Engineer: A tyrosine stands out among the leucines and lysines of this largely helical site on a YafQ family toxin, from a gammaproteobacterial type II toxin-antitoxin system.

The target sequence is MKNKLRILKPSNQFKRDLKKYLTETISSDYLVVMSCLLKDEIIPEKYRDHALTGDLKGCRDCHIKPDLVLIYRDTGERIELLRLGSHSELF

The starting nanobody is QVQLQESGGGLVQAGGSLRLSCAASGSIFRIFLMGWYRQAPGKQRELVAVIILGMTFYADSVKGRFTISRDNAKNTVYLQMDSLRPEDTAVYYCNAFIIGETPGEYWGQGTQVTVSS

The predicted pose of the binder on its target:
């Protein structure tokens, strides 16, 4: 069992994205993904968590819903929530 | 093992104010989200206000009249409702997404708010 939860740090852009996608984000899928990130547990395969390349190297992509993508960075102690939106909007 | 306890509902004249409270108790590691929904007779339940990741959001119909706040030490969320209108009449439900041993969604039993003209 882990001794402490990690810190979630939303960026200003993430906050704007969340406002736009609030209704879609309030779901059990969102809770499961965030719980895994906080507890440093493996995100279930259905959410297709994976590392990004190129300009987003160092970031990860997770599909909270099939077309609701979370882009985040894991710094070990802190999870930086960077973007939230559809694939076409973010890429 | 997590419970939400609501209070503060009642009958009030249009233009008046009420303050709703909702306290979460039980096995709580982290609260992601606390907020308020409401449901009027014959209508779908709708989001009123929510605090998520330290941010607040309001339905357009209540912006400027309602204020959501949270006391983290007490795991309690409040809804200050000012300038109440008859169309605010509904059962108000507290909602929370909480991480305990497993993540869970929790609802209060609801509190009636009635605004008379």
């Amino acid at each position: 069992m882990k001794n402490k939860l990690r810190i979630l740090k939303p960026s200003n852009q993430f906050k704007r994205d969340l406002k736009k996608y609030l209704t879609e984000t309030i779901s059990s899928d969102y809770l499961v993904v965030m719980s895994c990130l906080l507890k440093d547990e493996i995100i279930p395969e259905k959410y297709r968590d994976h590392a990004l390349t190129g300009d987003l190297k160092g970031c990860r992509d997770c599909h909270i819903k099939p077309d609701l993508v979370l882009i985040y960075r894991d710094t070990g102690e802190r999870i930086e929530l960077l973007r939230l939106g559809s694939h076409s909007e973010l890429f | 093992q997590v419970q939400l306890q609501e209070s503060g509902g009642g009958l009030v004249q249009a233009g008046g104010s009420l303050r709703l409270s909702c306290a979460a108790s039980g096995s709580i590691f982290r609260i992601f989200l606390m907020g308020w929904y409401r449901q009027a007779p014959g209508k779908q339940r709708e989001l009123v206000a929510v605090i998520i990741l330290g941010m607040t959001f309001y339905a357009d119909s209540v912006k400027g009249r309602f204020t959501i706040s949270r006391d983290n030490a007490k795991n309690t969320v409040y809804l200050q409702m000012d300038s109440l209108r008859p169309e605010d009449t509904a059962v108000y439900y507290c909602n929370a997404f909480i991480i305990g041993e497993t993540p869970g969604e929790y609802w209060g039993q609801g509190t009636q708010v009635t605004v008379s003209s």

Analyst: Every structure and outcome here is a computed prediction, with no experiment behind it. Numbering runs sequentially along each chain, without an antibody scheme. Replacements are always in the binder, and each design is compared with the template, the best design so far.

Engineer: What does F32W+I52M+P103L+G104R do?

Analyst: It brings a large predicted loss. In the template, CDR1's F32 lies against target L8, L31, M34 and L38, and CDR2's I52 against target L18 and Y30. In CDR3, P103 meets target L31 and S35, while G104 grazes L31. Added bulk may crowd this greasy surface, but the variant has no reliable placement, so no single replacement can be blamed.

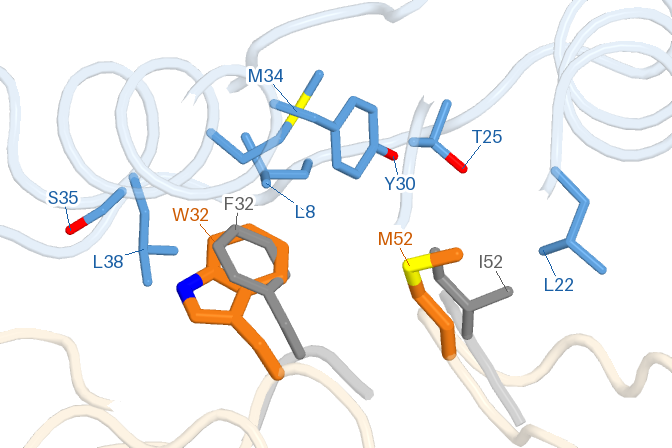
F32W and I52M near target L8, Y30, M34 and L38, with old side chains gray, new ones orange and target residues blue. Only one of the repeated predictions is pictured each time, with dashes for its possible hydrogen bonds; the text counts only contacts that most of the models share.

Engineer: How about L53A+F97L?

Analyst: This design is predicted to bind far more weakly. CDR2's L53 normally touches target F14, and CDR3's F97 covers target I26, S27 and L31. Both side chains shrink, but without a trustworthy model of the complex their effects can't be separated.

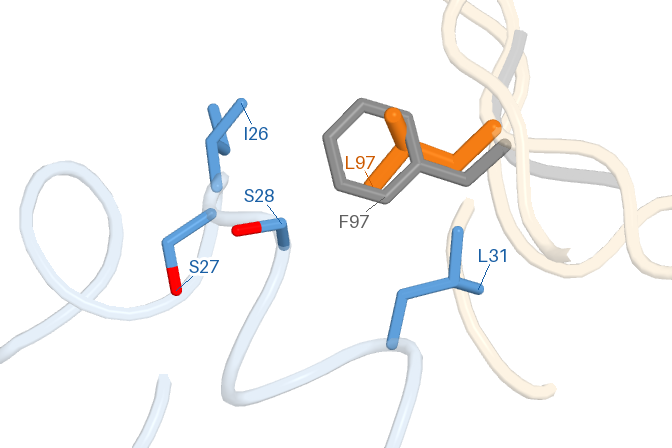
F97L beside target I26, S27 and L31.

Engineer: And F32M+L33Y+V50W+F57M?

Analyst: Predicted affinity decreases sharply, and the binding geometry is uncertain. Besides the F32 contacts, this disturbs CDR1's L33 against target I26, CDR2's V50 against target L22, and its F57 across target L18, K19 and L22. Removing rings and adding others elsewhere probably spoils the fit, although everything stays largely hydrophobic.

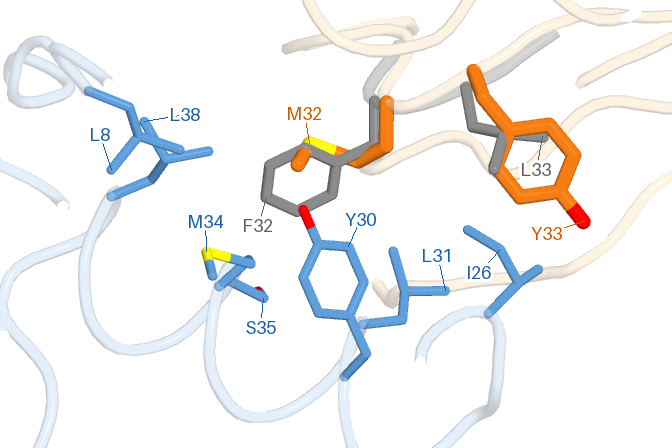
F32M and L33Y near target I26, L31, M34 and L38.

Engineer: What comes of F29L+G104A?

Analyst: A predicted gain, and this becomes the template. In CDR1, F29 only brushes target L5, whereas leucine settles against it. Position 104 remains a glancing contact with target L31. Closer nonpolar contact at the site's edge is a plausible reason, though alanine may also stiffen CDR3.

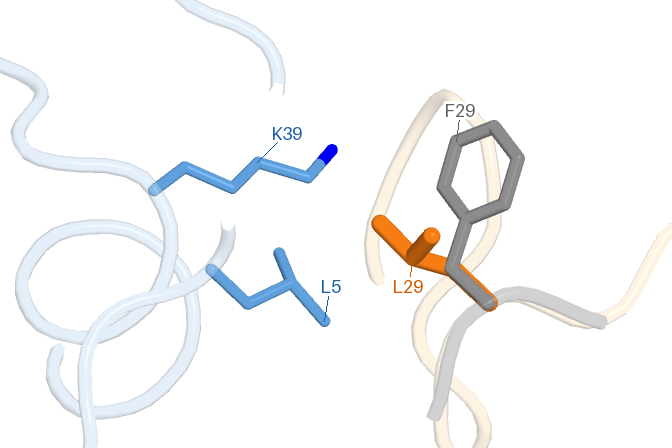
F29L with target L5 and K39.

Engineer: What happens with I52L+I99L?

Analyst: Predicted binding is essentially unchanged, so the template stays. Binder I52 touches target L18 in this template, and leucine reaches Y30 as well. CDR3's position 99 moves from target S35 to K39. These isomers seem to rearrange contacts without net benefit.

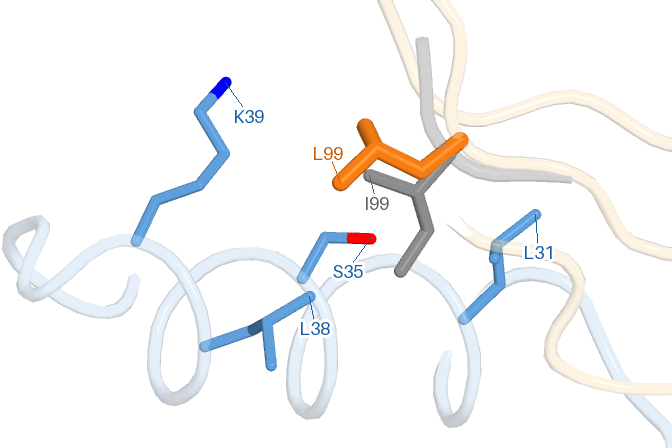
I99L near target S35, L38 and K39.

Engineer: And F32L+L53N?

Analyst: This pair is predicted to bind more tightly, and both are carried forward. Binder L32 keeps target L31 and M34 but gives up the phenylalanine's contact with Y30. Binder N53 trades leucine's contact with target F14 for a hydrogen bond to Y30. An amide suits a tyrosine's hydroxyl, which may explain the result, although neither replacement appears alone.

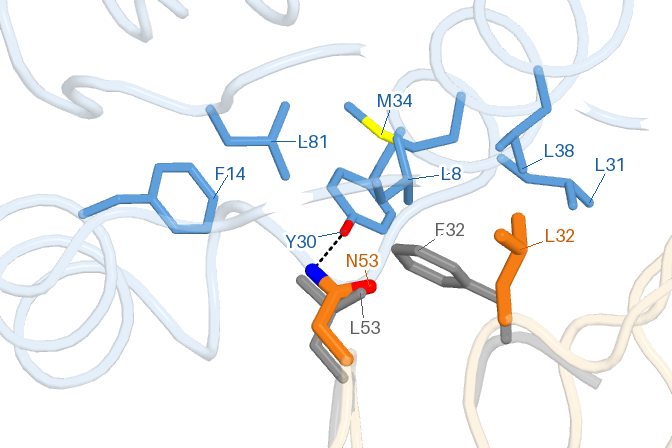
F32L and L53N around target F14, Y30, L31 and M34.

Engineer: What about F97P+I99V+G100S+E101Y, all in CDR3?

Analyst: Predicted binding is greatly reduced, with no dependable pose. In the template, F97 covers target I26, S27 and L31, I99 meets S35, and G100 and E101 skim K39. Proline restricts the backbone and removes a broad ring, so it is one suspect among several.

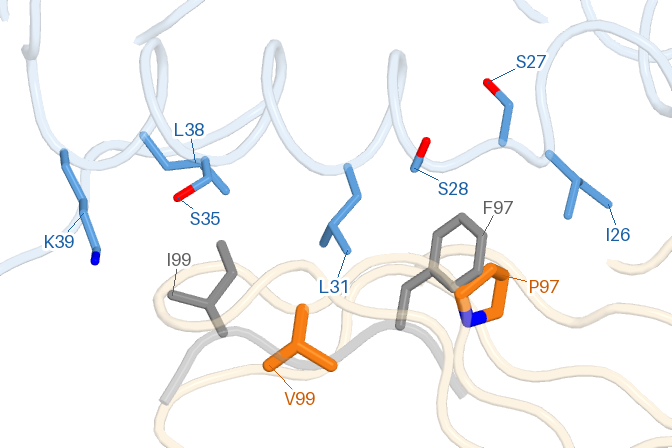
F97P and I99V laid onto the earlier design's pose, near target I26, S27, L31 and S35.

Engineer: How does I52A+F97I fare?

Analyst: It is predicted to be very harmful. Binder I52 had target L18 and Y30 as partners, and F97 had I26, S27 and L31. Alanine may leave a hollow, and isoleucine's early branch may fit poorly at 97, but the complex is too uncertain to tell.

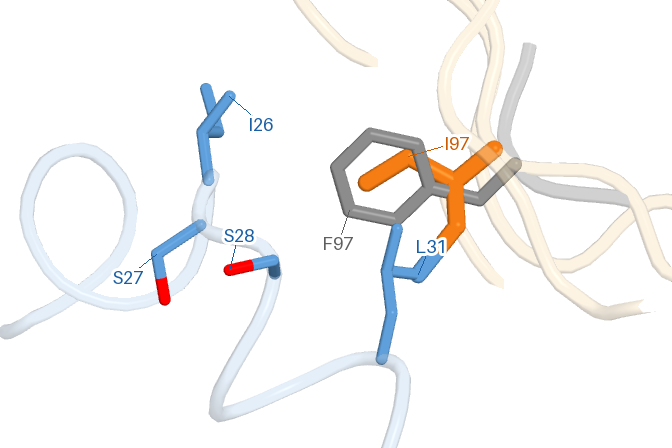
F97I beside target I26, S27 and L31.

Engineer: And M55F+A104G?

Analyst: These are predicted to be harmless but no better, and aren't kept. In CDR2, position 55 holds on to target K15 and exchanges L18 for P10. Position 104 grazes target L31 either way. Binder G100 gains a backbone hydrogen bond to target K39, while framework K63 nears the like-charged target K19, so the effects may cancel.

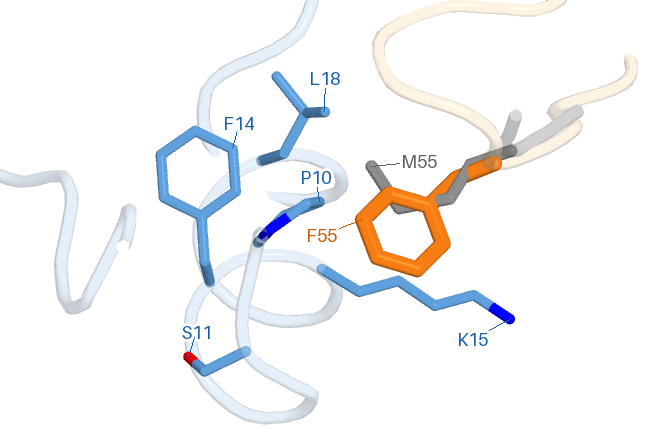
M55F near target P10, K15 and L18.

Engineer: What is the outcome of L29F+N53D+M55F+T102P?

Analyst: A large predicted loss. Binder D53 lacks asparagine's hydrogen bond to target Y30, and I52 loses that tyrosine too. F55 keeps only target K15, position 29 still just brushes target L5, which binder R30 leaves, and CDR3's position 102 has no lasting contact before or after. New contacts from binder L32, I99 and G100 don't compensate. Aspartate is a likely culprit, since burying its charge is costly, though it isn't isolated.

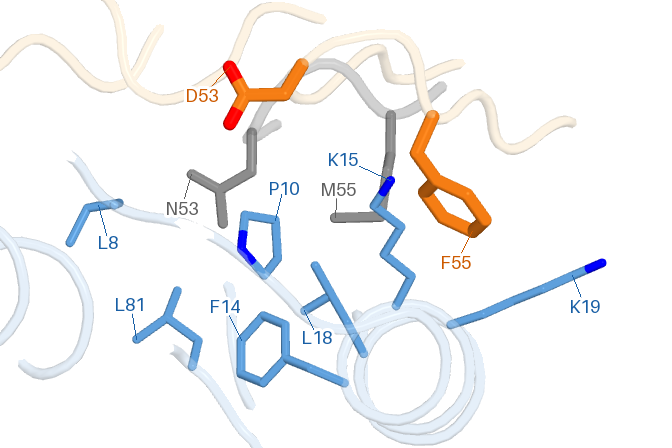
M55F and N53D near target F14, K15 and L18.

Engineer: What does R30F+I99V give?

Analyst: Predicted affinity increases, giving a new template. In CDR1, R30 touches target L5, while phenylalanine spans both L5 and L38, a natural setting for a nonpolar ring. V99 keeps isoleucine's contact with target S35. Binder L32 and N53 also settle against target Y30, and G100's backbone bonds to K39, so the benefit may be spread out.

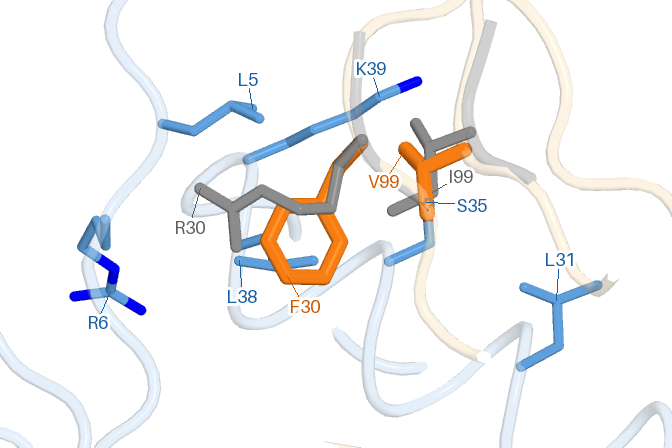
I99V and R30F near target L5, S35 and L38.

Engineer: And L29I+I98F?

Analyst: Predicted binding is reduced. Binder L29 lightly touches target L5 and K39, and isoleucine keeps only L5. CDR3's position 98 hardly reaches target L31 with either side chain. Binder N53 also loses its close fit against target Y30, suggesting an indirect shift in the loops.

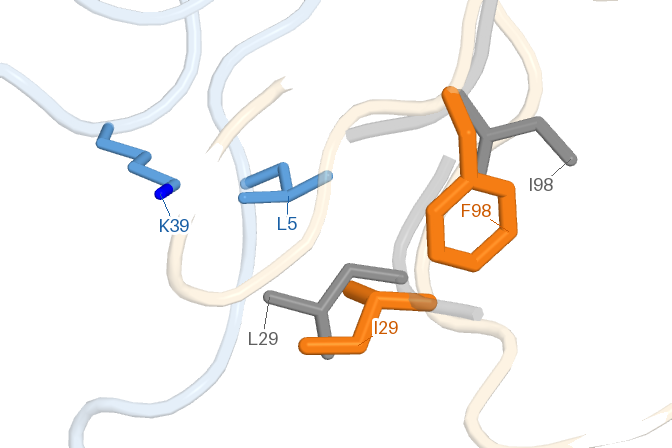
L29I and I98F with target L5 and K39.

Engineer: How about L33A+M55L+T56A+F97L?

Analyst: The set is predicted to be helpful and becomes the template, which the contacts don't readily explain. Binder A33 lets go of target I26. L55 keeps target K15 but drops methionine's P10, F14 and L18. CDR2's position 56 stays out of steady contact, and L97 holds target I26 and L31 without S27. Framework L47 now reaches target L22, so smaller side chains may let the nanobody seat differently. F97L also appeared in the heavy predicted loss with L53A, so its surroundings seem to matter.

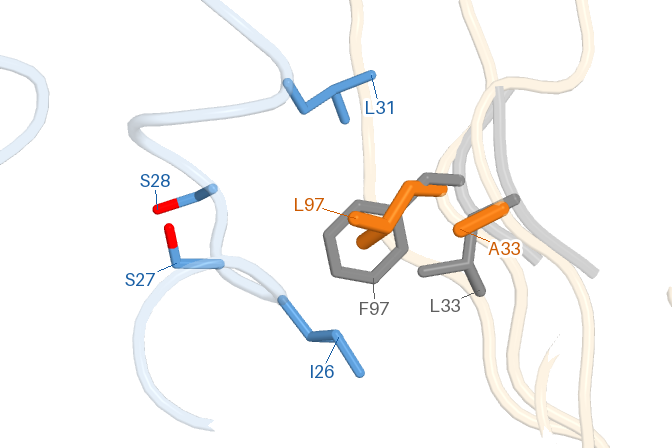
F97L and L33A near target I26, S27 and L31.

Engineer: What follows from F30Y+I52L+L55Y+F57I?

Analyst: It is predicted to bind much more weakly. The binder's new Y30 adds target L8 to L5 and L38, and Y55 still meets K15. However, position 52 moves from target Y30 to L18, I57 loses the ring's contact with L18, and binder V50 leaves L22. Since I52L was tolerated earlier alongside I99L, I suspect the lost ring at 57, though the new hydroxyls could contribute.

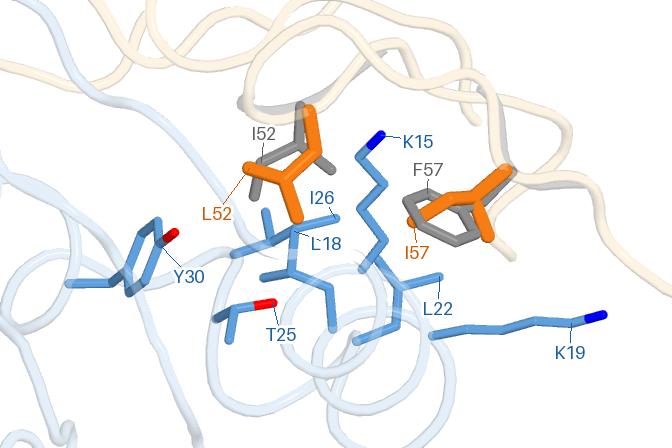
I52L and F57I near target L18, K19, L22 and Y30.

Engineer: And L97S+I98Y?

Analyst: Predicted affinity falls steeply. Binder S97 keeps target L31 but loses I26, and position 98 remains marginal at L31. Framework L47 leaves target L22. Binder V99 gains target L38 and K63 moves away from K19, yet neither makes up the difference. A small polar serine probably covers this nonpolar patch poorly.

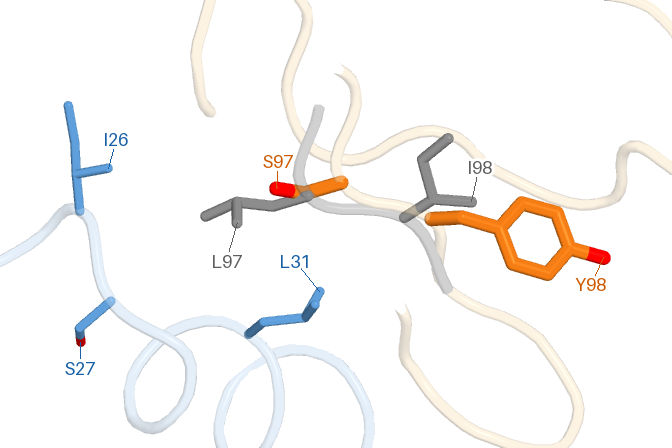
L97S and I98Y near target I26 and L31.

Engineer: What about I98N+G100W?

Analyst: It gives a large predicted loss. The local contacts don't explain it: position 98 still skims target L31, and W100 preserves the backbone hydrogen bond to K39. Binder L97 does lose target I26, so a polar residue at 98 or the loss of glycine's flexibility may reshape CDR3.

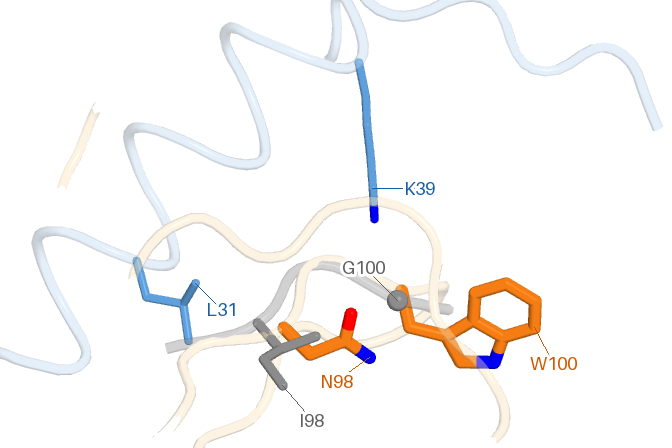
G100W and I98N near target L31 and K39.

Engineer: Which design is best overall?

Analyst: The one carrying F29L+R30F+F32L+L33A+L53N+M55L+T56A+F97L+I99V+G104A. Its modelled interface is confident, and it is predicted to bind far more tightly than the start.

Its sequence is QVQLQESGGGLVQAGGSLRLSCAASGSILFILAMGWYRQAPGKQRELVAVIINGLAFYADSVKGRFTISRDNAKNTVYLQMDSLRPEDTAVYYCNALIVGETPAEYWGQGTQVTVSS

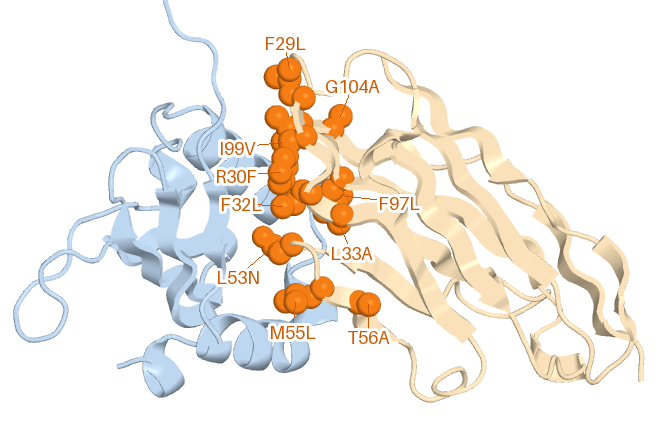
The final complex, with the target pale blue, the binder pale orange and side chains that differ from the start as orange spheres.

Engineer: So what does this target want from a binder?

Analyst: The predictions favor a mostly nonpolar face with a few well-placed hydrogen bonds. In CDR1, that means binder F30 across target L5 and L38, and L32 against target Y30, L31 and M34. In CDR2, they favor an aliphatic residue at 52 and a neutral amide at 53 beside target Y30, a nonpolar residue at 55 against K15, and F57 over L18, K19 and L22. Binder L47 and V50 help cover target L22. CDR3 does best with leucine at 97 against target I26 and L31, valine at 99 by S35, P103 against L31, V32 and S35, and backbone hydrogen bonds from G100 and E101 to K39.

They disfavor designs with aspartate or alanine at 53, alanine at 52, serine, proline or isoleucine at 97, no ring at 57, or tryptophan at 32, 50 or 100. Every design replacing I98 also has reduced predicted binding, despite that residue's faint contact. All of these come from combined replacements, so they are cautions about individual residues rather than firm rules.